# Design review: an antibody Fv against a bacterial DUF4325 domain-containing protein

The starting design was a 228-residue antibody Fv, set against strands, helices and loops of a bacterial DUF4325 domain-containing protein. Every structure and binding outcome here came from computation, with nothing measured.

Target: MIMIKVNDHVNQCYSNSDGDVIRVLIADHLGKGQKVSVSFDKIDSISASFVNSAFIDLLEMYTFDTIRQLLGFADSSKSINNLIKKRFSFEVNERSYKKSPKGMMLQPN

Starting design: VH: QVQLQESGAGLVKPSETLSLTCGVAGGSISGYFWSWIRQPPGKGLEWIGEILDTRITNYNPSLKSRVTISVDTSKSQFSLKLSSVTAADTAVYYCAREDVDMFNGKRRFYWGQGTLVTVSS VL: DIQMTQSPSILSASVGDRVTITCRASQSIDKSLAWYQQKPGKAPTLVIYDASTLASGVPSRFSGTESGTEFTLTISSLQPDDFATYYCQQDDEYPYTFGQGTKLEIK

In silico complex, binder last:
């Protein structure tokens, strides 16, 4: 299992820029079909901006099924887990709706 | 509850290709790693490899040159081909689903019943 | 590859005994260890995962512990249904590997 310790790469988990650092590391492993665990050891809190850029933006390149099977989280509080879960649940519903075949999806905006 | 059923020829000649199919019922084939594991008679277990969604494969390096695992989503099946077999490839072959919890981070197998394949002239 | 070494290879015990089976990993695998039970002619079934978490439907007499690279499966009061072969399995890195097995036999 490949371990990415967030605190080894960023000091804080607040900005999109912080999240981009982590996303690039994750994407490298996902592109190789490798299972990866992201550790929040020594991290007390994270922002929605960090979650979006670190994890949600992976949906631009990978399906949620792929992300769910390859990406895991360790040393994370219930608060951190709940934020990540809520963000993925919302985006997967929105992206699934938008990415339906045109003949089956008639969302006018 | 998901049900896994292995099928294929029980006897294969040396140097030929062993070919097995695992049927998946009572659950989705998409969104899971599907694995093959084998057990020579009276011996331990050996992980052969796995596949996710037709695209991502991981093979045991000891077998990688001879192994192909594939998925047919329309039939809810996945398969194993092992080329250039010898008597050493005689084993019970199990298909399995890998279950994972993203926030628990732990992985475990849900196993099929297994099928014996004998390599003999 | 991560080697998983089980001991003993064969364990003879009586109903009611407390038995322990050990598994040593050749390197740190954190808690990425499962225990499987296998009866003759049957597929393995999950007993313990994550080193110490009891699988659904498994009796509470089964437990798992870890210390460093050594993992232990304990059956607190052996029942007739528990005579089987037990395997440990690591899922920390590829290839996933199993211990060679421990056959638990009636004395």
């Amino acid at each position: 299992m490949i371990m990415i310790k967030v605190n080894d790469h960023v000091n804080q988990c607040y900005s999109n820029s912080d999240g981009d650092v982590i996303r690039v590391l994750i994407a490298d492993h996902l592109g190789k079909g490798q299972k990866v665990s992201v550790s929040f050891d020594k991290i007390d809190s994270i922002s929605a901006s960090f979650v979006n850029s670190a994890f949600i933006d992976l949906l631009e390149m990978y399906t949620f099924d792929t992300i769910r099977q390859l990406l895991g989280f360790a040393d994370s509080s219930k608060s951190i887990n709940n934020l990540i879960k809520k963000r993925f649940s919302f985006e997967v519903n929105e992206r699934s709706y938008k990415k339906s075949p045109k003949g089956m999806m008639l969302q006018p905006n | 509850q998901v049900q896994l059923q292995e099928s294929g020829a029980g006897l294969v000649k040396p140097s030929e290709t062993l070919s097995l199919t695992c049927g998946v019922a009572g659950g989705s084939i998409s969104g899971y790693f599907w694995s093959w594991i084998r057990q020579p008679p009276g011996k331990g277990l050996e992980w052969i490899g796995e596949i996710l969604d037709t695209r991502i494969t991981n093979y045991n390096p000891s077998l990688k040159s001879r192994v192909t695992i594939s998925v047919d989503t329309s039939k809810s099946q996945f398969s194993l081909k092992l080329s250039s077999v010898t008597a050493a490839d005689t084993a019970v072959y199990y298909c399995a689903r890998e279950d994972v919890d993203m926030f628990n981070g732990k992985r475990r197998f849900y196993w099929g019943q297994g099928t014996l394949v004998t390599v003999s002239s | 590859d991560i080697q998983m070494t089980q001991s003993p290879s064969i364990l003879s015990a009586s109903v009611g005994d407390r038995v322990t089976i050990t598994c040593r990993a050749s390197q740190s695998i954190d808690k990425s260890l499962a225990w499987y039970q296998q009866k003759p002619g049957k597929a393995p079934t999950l007993v313990i995962y994550d080193a110490s978490t009891l699988a659904s439907g498994v009796p509470s007499r089964f437990s798992g512990t870890e210390s460093g690279t050594e993992f232990t499966l304990t059956i607190s009061s052996l029942q007739p249904d528990d005579f089987a072969t037990y395997y440990c399995q690591q899922d920390d890195e590829y290839p996933y590997t199993f211990g060679q097995g421990t056959k638990l036999e009636i004395k």

Numbering runs sequentially along each chain. Binder residues are marked VH or VL, and unmarked residues belong to the target.

Target K35 formed salt bridges with VH E50 and VH E98 and hydrogen bonds with VL Y94 and VL Y96, while VH F33 and VH R107 lay against it. VH G31 hydrogen-bonded through its backbone to R68 and Q69. In CDR-H3, VH M102 and VH F103 covered the patch around F73, and in CDR-L3, VL D92 paired its backbone with that of M1.

## 1. VL Y to E at position 96

On this prediction, Y to E at VL position 96 would make binding much weaker. The tyrosine had hydrogen-bonded to K35, and the mutant could not be placed reliably on the target. Glutamate complements lysine in charge, but probably lacked the ring's reach and bulk. The starting design was kept.

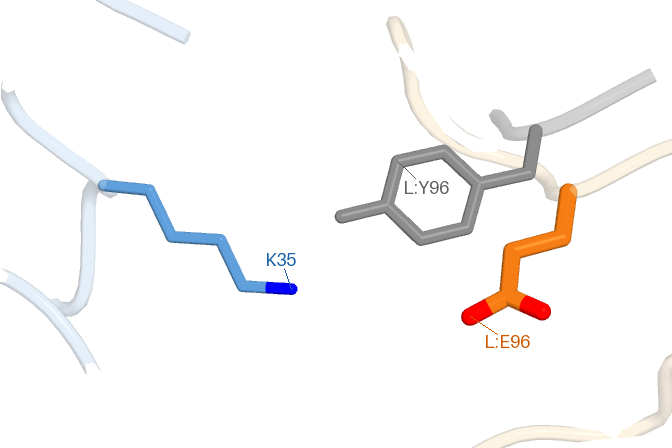
VL Y to E at position 96 beside K35, with the old side chain gray, the new one orange and the target blue. Each close-up shows one of several predicted models, with close polar atoms joined by dashes; the text goes by what most predictions agree on, which may be fewer bonds.

## 2. VH positions 30 and 50, VL position 93

The predicted affinity conferred by S to R at VH position 30, E to K at VH position 50 and E to D at VL position 93 fell far below the starting design's. No dependable binding mode emerged. VH S30 and VL E93 had only grazed D65 and M1, respectively, whereas VH E50 had a salt bridge with K35. Reversing that charge was the likeliest cause, though it was not tested alone.

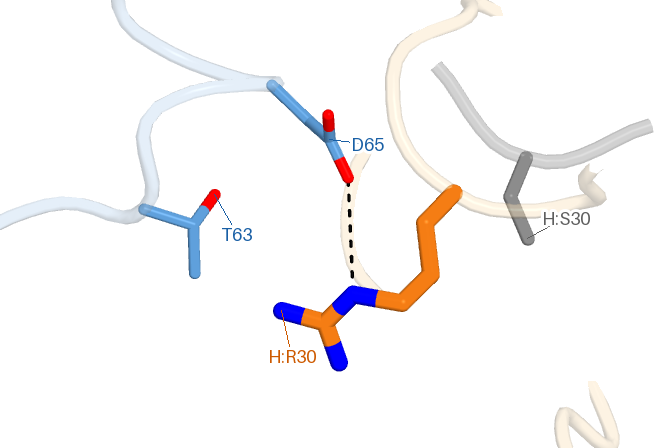
VH S to R at position 30, with target T63 and D65.

## 3. VH positions 31 and 56, VL position 92

Introducing G to A at VH position 31, I to L at VH position 56 and D to E at VL position 92 sharply lowered predicted affinity. VH G31 and VL D92 had bonded through their backbones, and VH I56 had rested on G33. These chemically mild changes left the complex too uncertain for contacts to explain the loss.

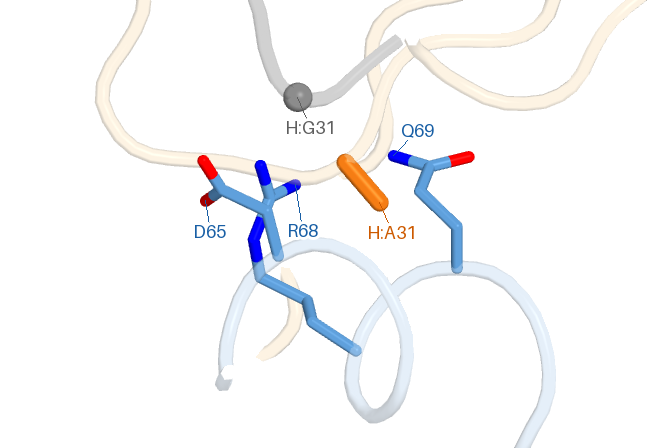
VH G to A at position 31, laid onto the earlier pose, with target D65, R68 and Q69.

## 4. VH positions 31, 98 and 103

Modelled binding by the VH mutant with G to D at position 31, E to N at position 98 and F to Y at position 103 trailed the starting design badly, with no convincing placement. Asparagine removed a charge that had paired with K35, and tyrosine added a hydroxyl to a ring that had contacted F73, N81, I84 and K85. Either could have hurt, as could replacing the glycine beside R68 and Q69.

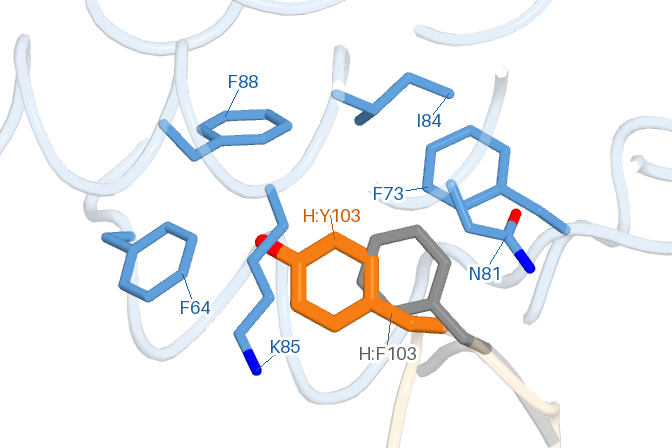
VH F to Y at position 103, with target F73, N81, I84 and K85.

## 5. VL E to M at position 93

E to M at VL position 93 probably impaired binding severely, as the prediction no longer gave a trustworthy complex. The glutamate had only brushed M1, so its contacts did not explain the result. Its charge may have mattered at longer range.

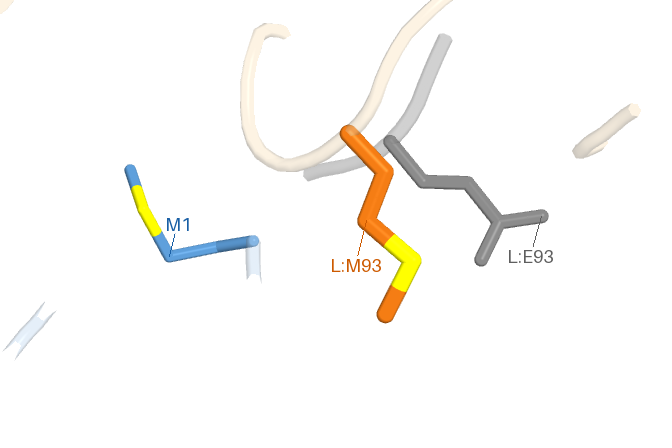
VL E to M at position 93, laid onto the earlier pose, with target M1.

## 6. VH positions 31 and 107, VL position 92

The computed effect of G to P at VH position 31, R to K at VH position 107 and D to P at VL position 92 was detrimental. VH P31 leaned on D65 but lost the hydrogen bonds to R68 and Q69. VH K107 kept a positive charge near K35 while losing arginine's bond to the Q69 backbone. VL P92 preserved the backbone bond with M1, so the VH losses seemed the likelier cause. The starting design remained the best design so far.

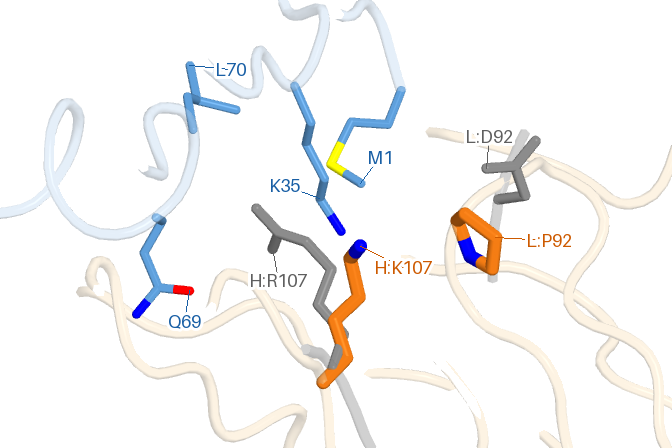
VH R to K at position 107 and VL D to P at position 92, with target M1, K35, Q69 and L70.

## 7. VH positions 99 and 100, VL position 30

On this prediction, D to E at VH position 99, V to K at VH position 100 and D to Y at VL position 30 would make binding stronger. VH K100 kept valine's contact with Q69 and added hydrogen bonds to the backbones of R68 and L71. Carbonyls near a helix end suit a long, positively charged donor, which plausibly explained the gain, although the lysine was never isolated. VH E99 made no lasting contact, and VL Y30 just reached D75. All three changes were carried forward.

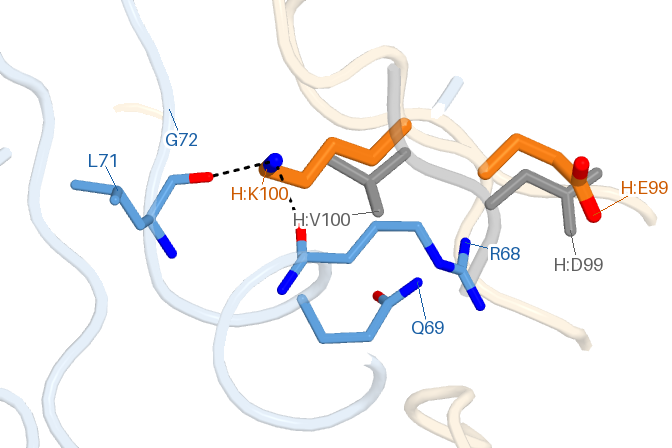
VH V to K at position 100 and D to E at position 99, with target R68, Q69, L71 and G72.

## 8. VH F to D at position 33

The predicted affinity conferred by F to D at VH position 33 fell far short of mutant 7, now the best design so far. The ring had lain against K35, Q69 and L70, and without it the binder found no reliable position. A small acid probably could not replace that broad surface, even near a lysine.

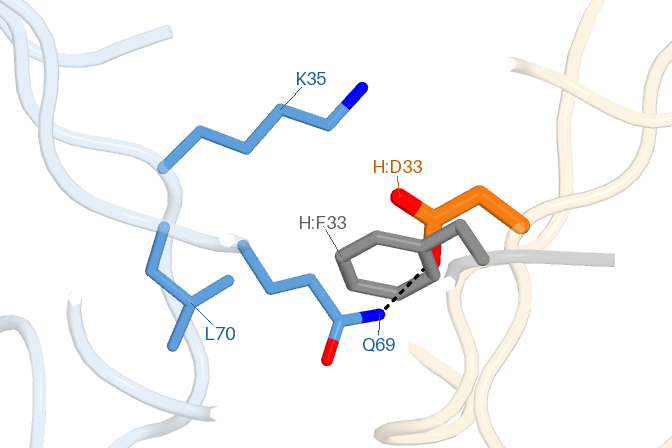
VH F to D at position 33, with target K35, Q69 and L70.

## 9. VL S to Y at position 32

Introducing S to Y at VL position 32 lowered predicted affinity relative to mutant 7. Serine had skimmed M1, while tyrosine pressed against it. The added contact did not explain the decline, though a possibly mobile chain end may offer little reward for packing.

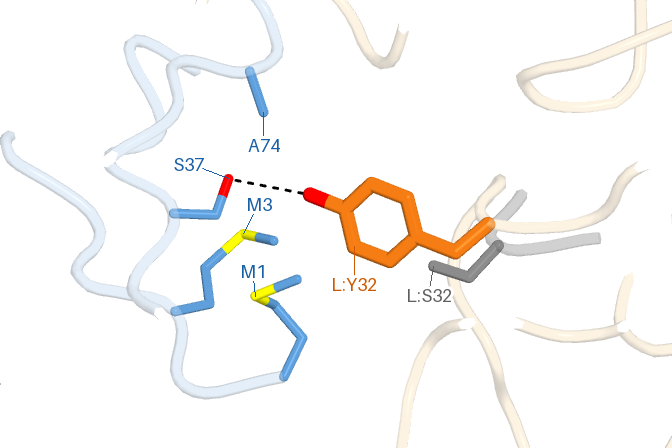
VL S to Y at position 32, with target M1, M3, S37 and A74.

## 10. VH positions 31, 33 and 103

Computed binding by the VH mutant with G to T at position 31, F to N at position 33 and F to I at position 103 lagged far behind mutant 7, and its placement was uncertain. It lacked both the ring against K35, Q69 and L70 and the ring beside F73 and I84. Lost aromatic packing was a plausible cause, but could not be separated from the glycine change.

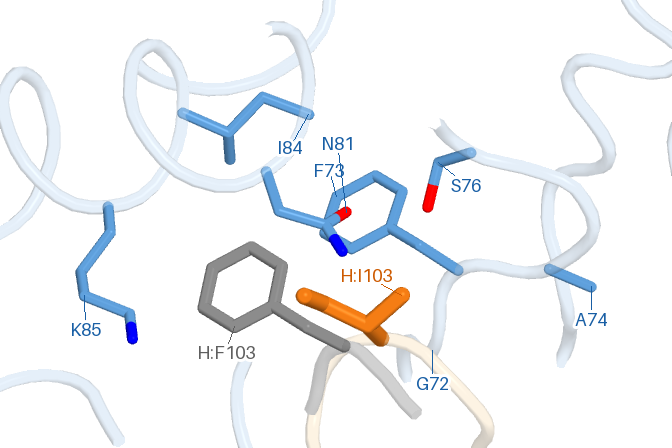
VH F to I at position 103, laid onto the earlier pose, with target F73, N81, I84 and K85.

## 11. VL T to S at position 53

T to S at VL position 53 was predicted to impair binding. Neither side chain at this CDR-L2 position touched the target consistently, so contacts offered no explanation. Mutant 7 was retained.

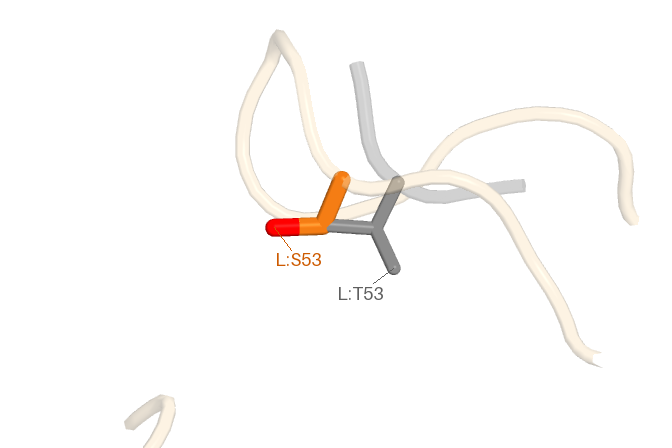
VL T to S at position 53, with no target residue near enough to draw.

## 12. VH G to N at position 105

The modelled effect of G to N at VH position 105 on binding was favorable. Glycine had made no persistent contact. Asparagine nestled against M1 and G72 and hydrogen-bonded to S37 and the V36 backbone. Its short amide, able to donate and accept hydrogen bonds, apparently suited the polar groups of this strand. The change was carried forward.

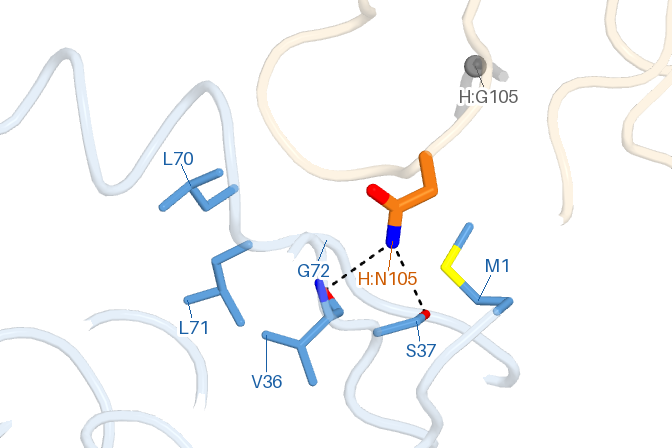
VH G to N at position 105, with the old binder laid onto the new pose, beside target M1, V36, S37 and G72.

## 13. VH position 102, VL positions 32 and 92

On this prediction, M to L at VH position 102, S to Y at VL position 32 and D to S at VL position 92 would make binding weaker than in mutant 12. There, VH M102 only grazed F64, R68 and L71, and VL S32 had no stable contact. VH L102 settled against F64, R68 and F73, while VL Y32 met M1 and hydrogen-bonded to S37. VL S92 kept the backbone pairing with M1 but lost aspartate's further hydrogen bond and packing there. That loss may have contributed, as may the tyrosine, which had been unfavorable alone.

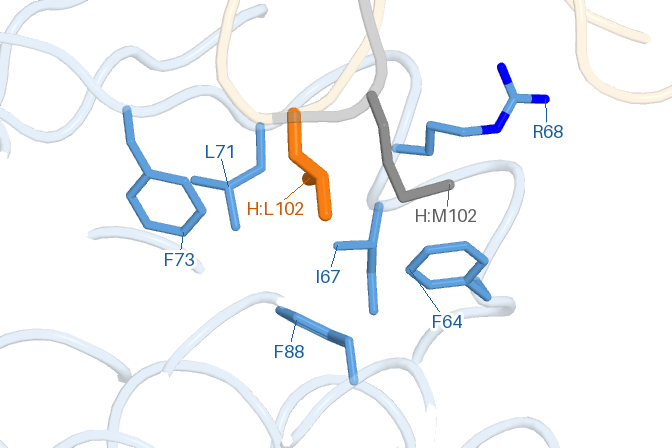
VH M to L at position 102, with target F64, R68, L71 and F73.

## 14. VH E to L at position 98

The expected affinity conferred by E to L at VH position 98 trailed that of mutant 12 by a wide margin. The K35 salt bridge gave way to a faint touch. The backbone bond with F73 passed from VH F103 to VH M102, and both gained some packing, but VH N105 lost contact with M1 and VH R107 lost its bond to Q69. The glutamate therefore seemed both to hold K35 and to help position CDR-H3.

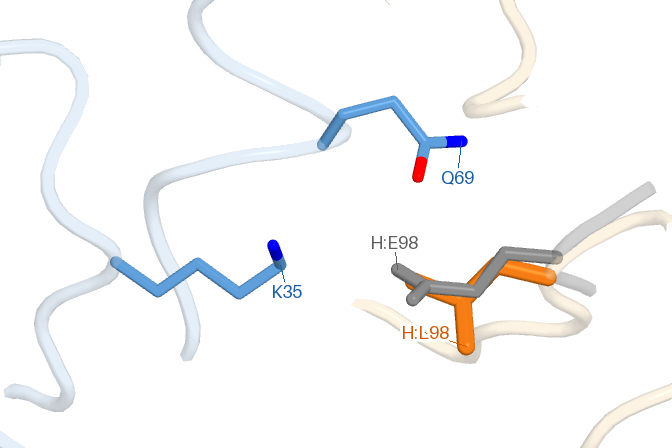
VH E to L at position 98, with target K35 and Q69.

## 15. VH positions 102 and 104, VL position 32

Predicted binding with M to L at VH position 102, N to H at VH position 104 and S to Y at VL position 32 fell far behind mutant 12. VH L102 contacted F64, F73 and F88, and VL Y32 contacted M1, but VH H104 lost asparagine's light touch on G72 and F73. The backbone bond from VH F103 to F73 also vanished, as did packing of VH N105 against M1 and VH R107 against K35. A disturbed CDR-H3 probably outweighed the new contacts, though no single change could be blamed.

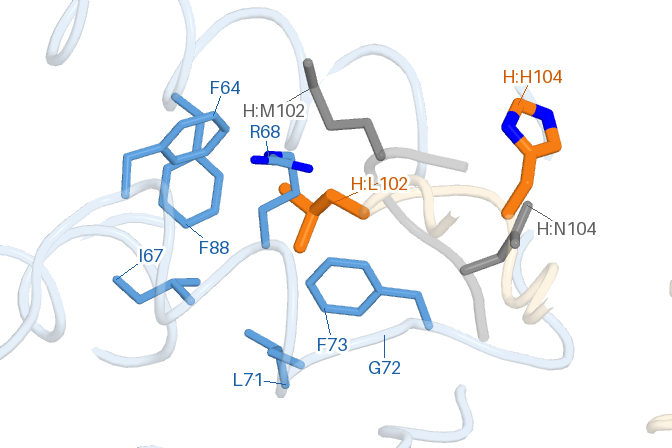
VH M to L at position 102 and N to H at position 104, with target F64, G72, F73 and F88.

## The final design

Mutant 12 was the best overall and was predicted to bind better than the start, with moderate confidence in its interface. In VH it carried D to E at position 99, V to K at position 100 and G to N at position 105, and in VL, D to Y at position 30.

Final design: VH: QVQLQESGAGLVKPSETLSLTCGVAGGSISGYFWSWIRQPPGKGLEWIGEILDTRITNYNPSLKSRVTISVDTSKSQFSLKLSSVTAADTAVYYCAREEKDMFNNKRRFYWGQGTLVTVSS VL: DIQMTQSPSILSASVGDRVTITCRASQSIYKSLAWYQQKPGKAPTLVIYDASTLASGVPSRFSGTESGTEFTLTISSLQPDDFATYYCQQDDEYPYTFGQGTKLEIK

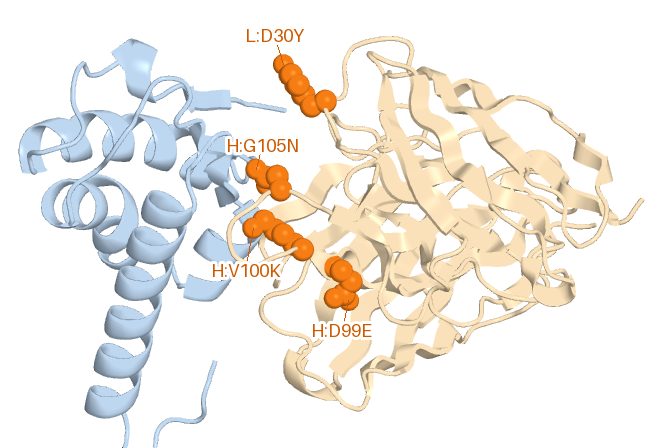
The final complex, with the target pale blue, the binder pale orange and side chains that differ from the start as orange spheres.

## What this target wants

The predictions favored surrounding K35 with acids at VH positions 50 and 98 and aromatic rings at VH position 33 and VL positions 94 and 96. Single changes supported VH F33, VH E98 and VL Y96 most directly. In CDR-H3 they favored polar side chains that reach the target's backbone: asparagine at VH position 105 and, less certainly, lysine at VH position 100 and arginine at VH position 107. Keeping VH F103 beside F73, along with VH G31 and VL D92, was supported only by combined changes.

The predictions argued against removing the acids around K35, trading its neighboring rings for more acids, or placing tyrosine at VL position 32. They also favored keeping VL E93 and VL T53, despite little or no contact with the target.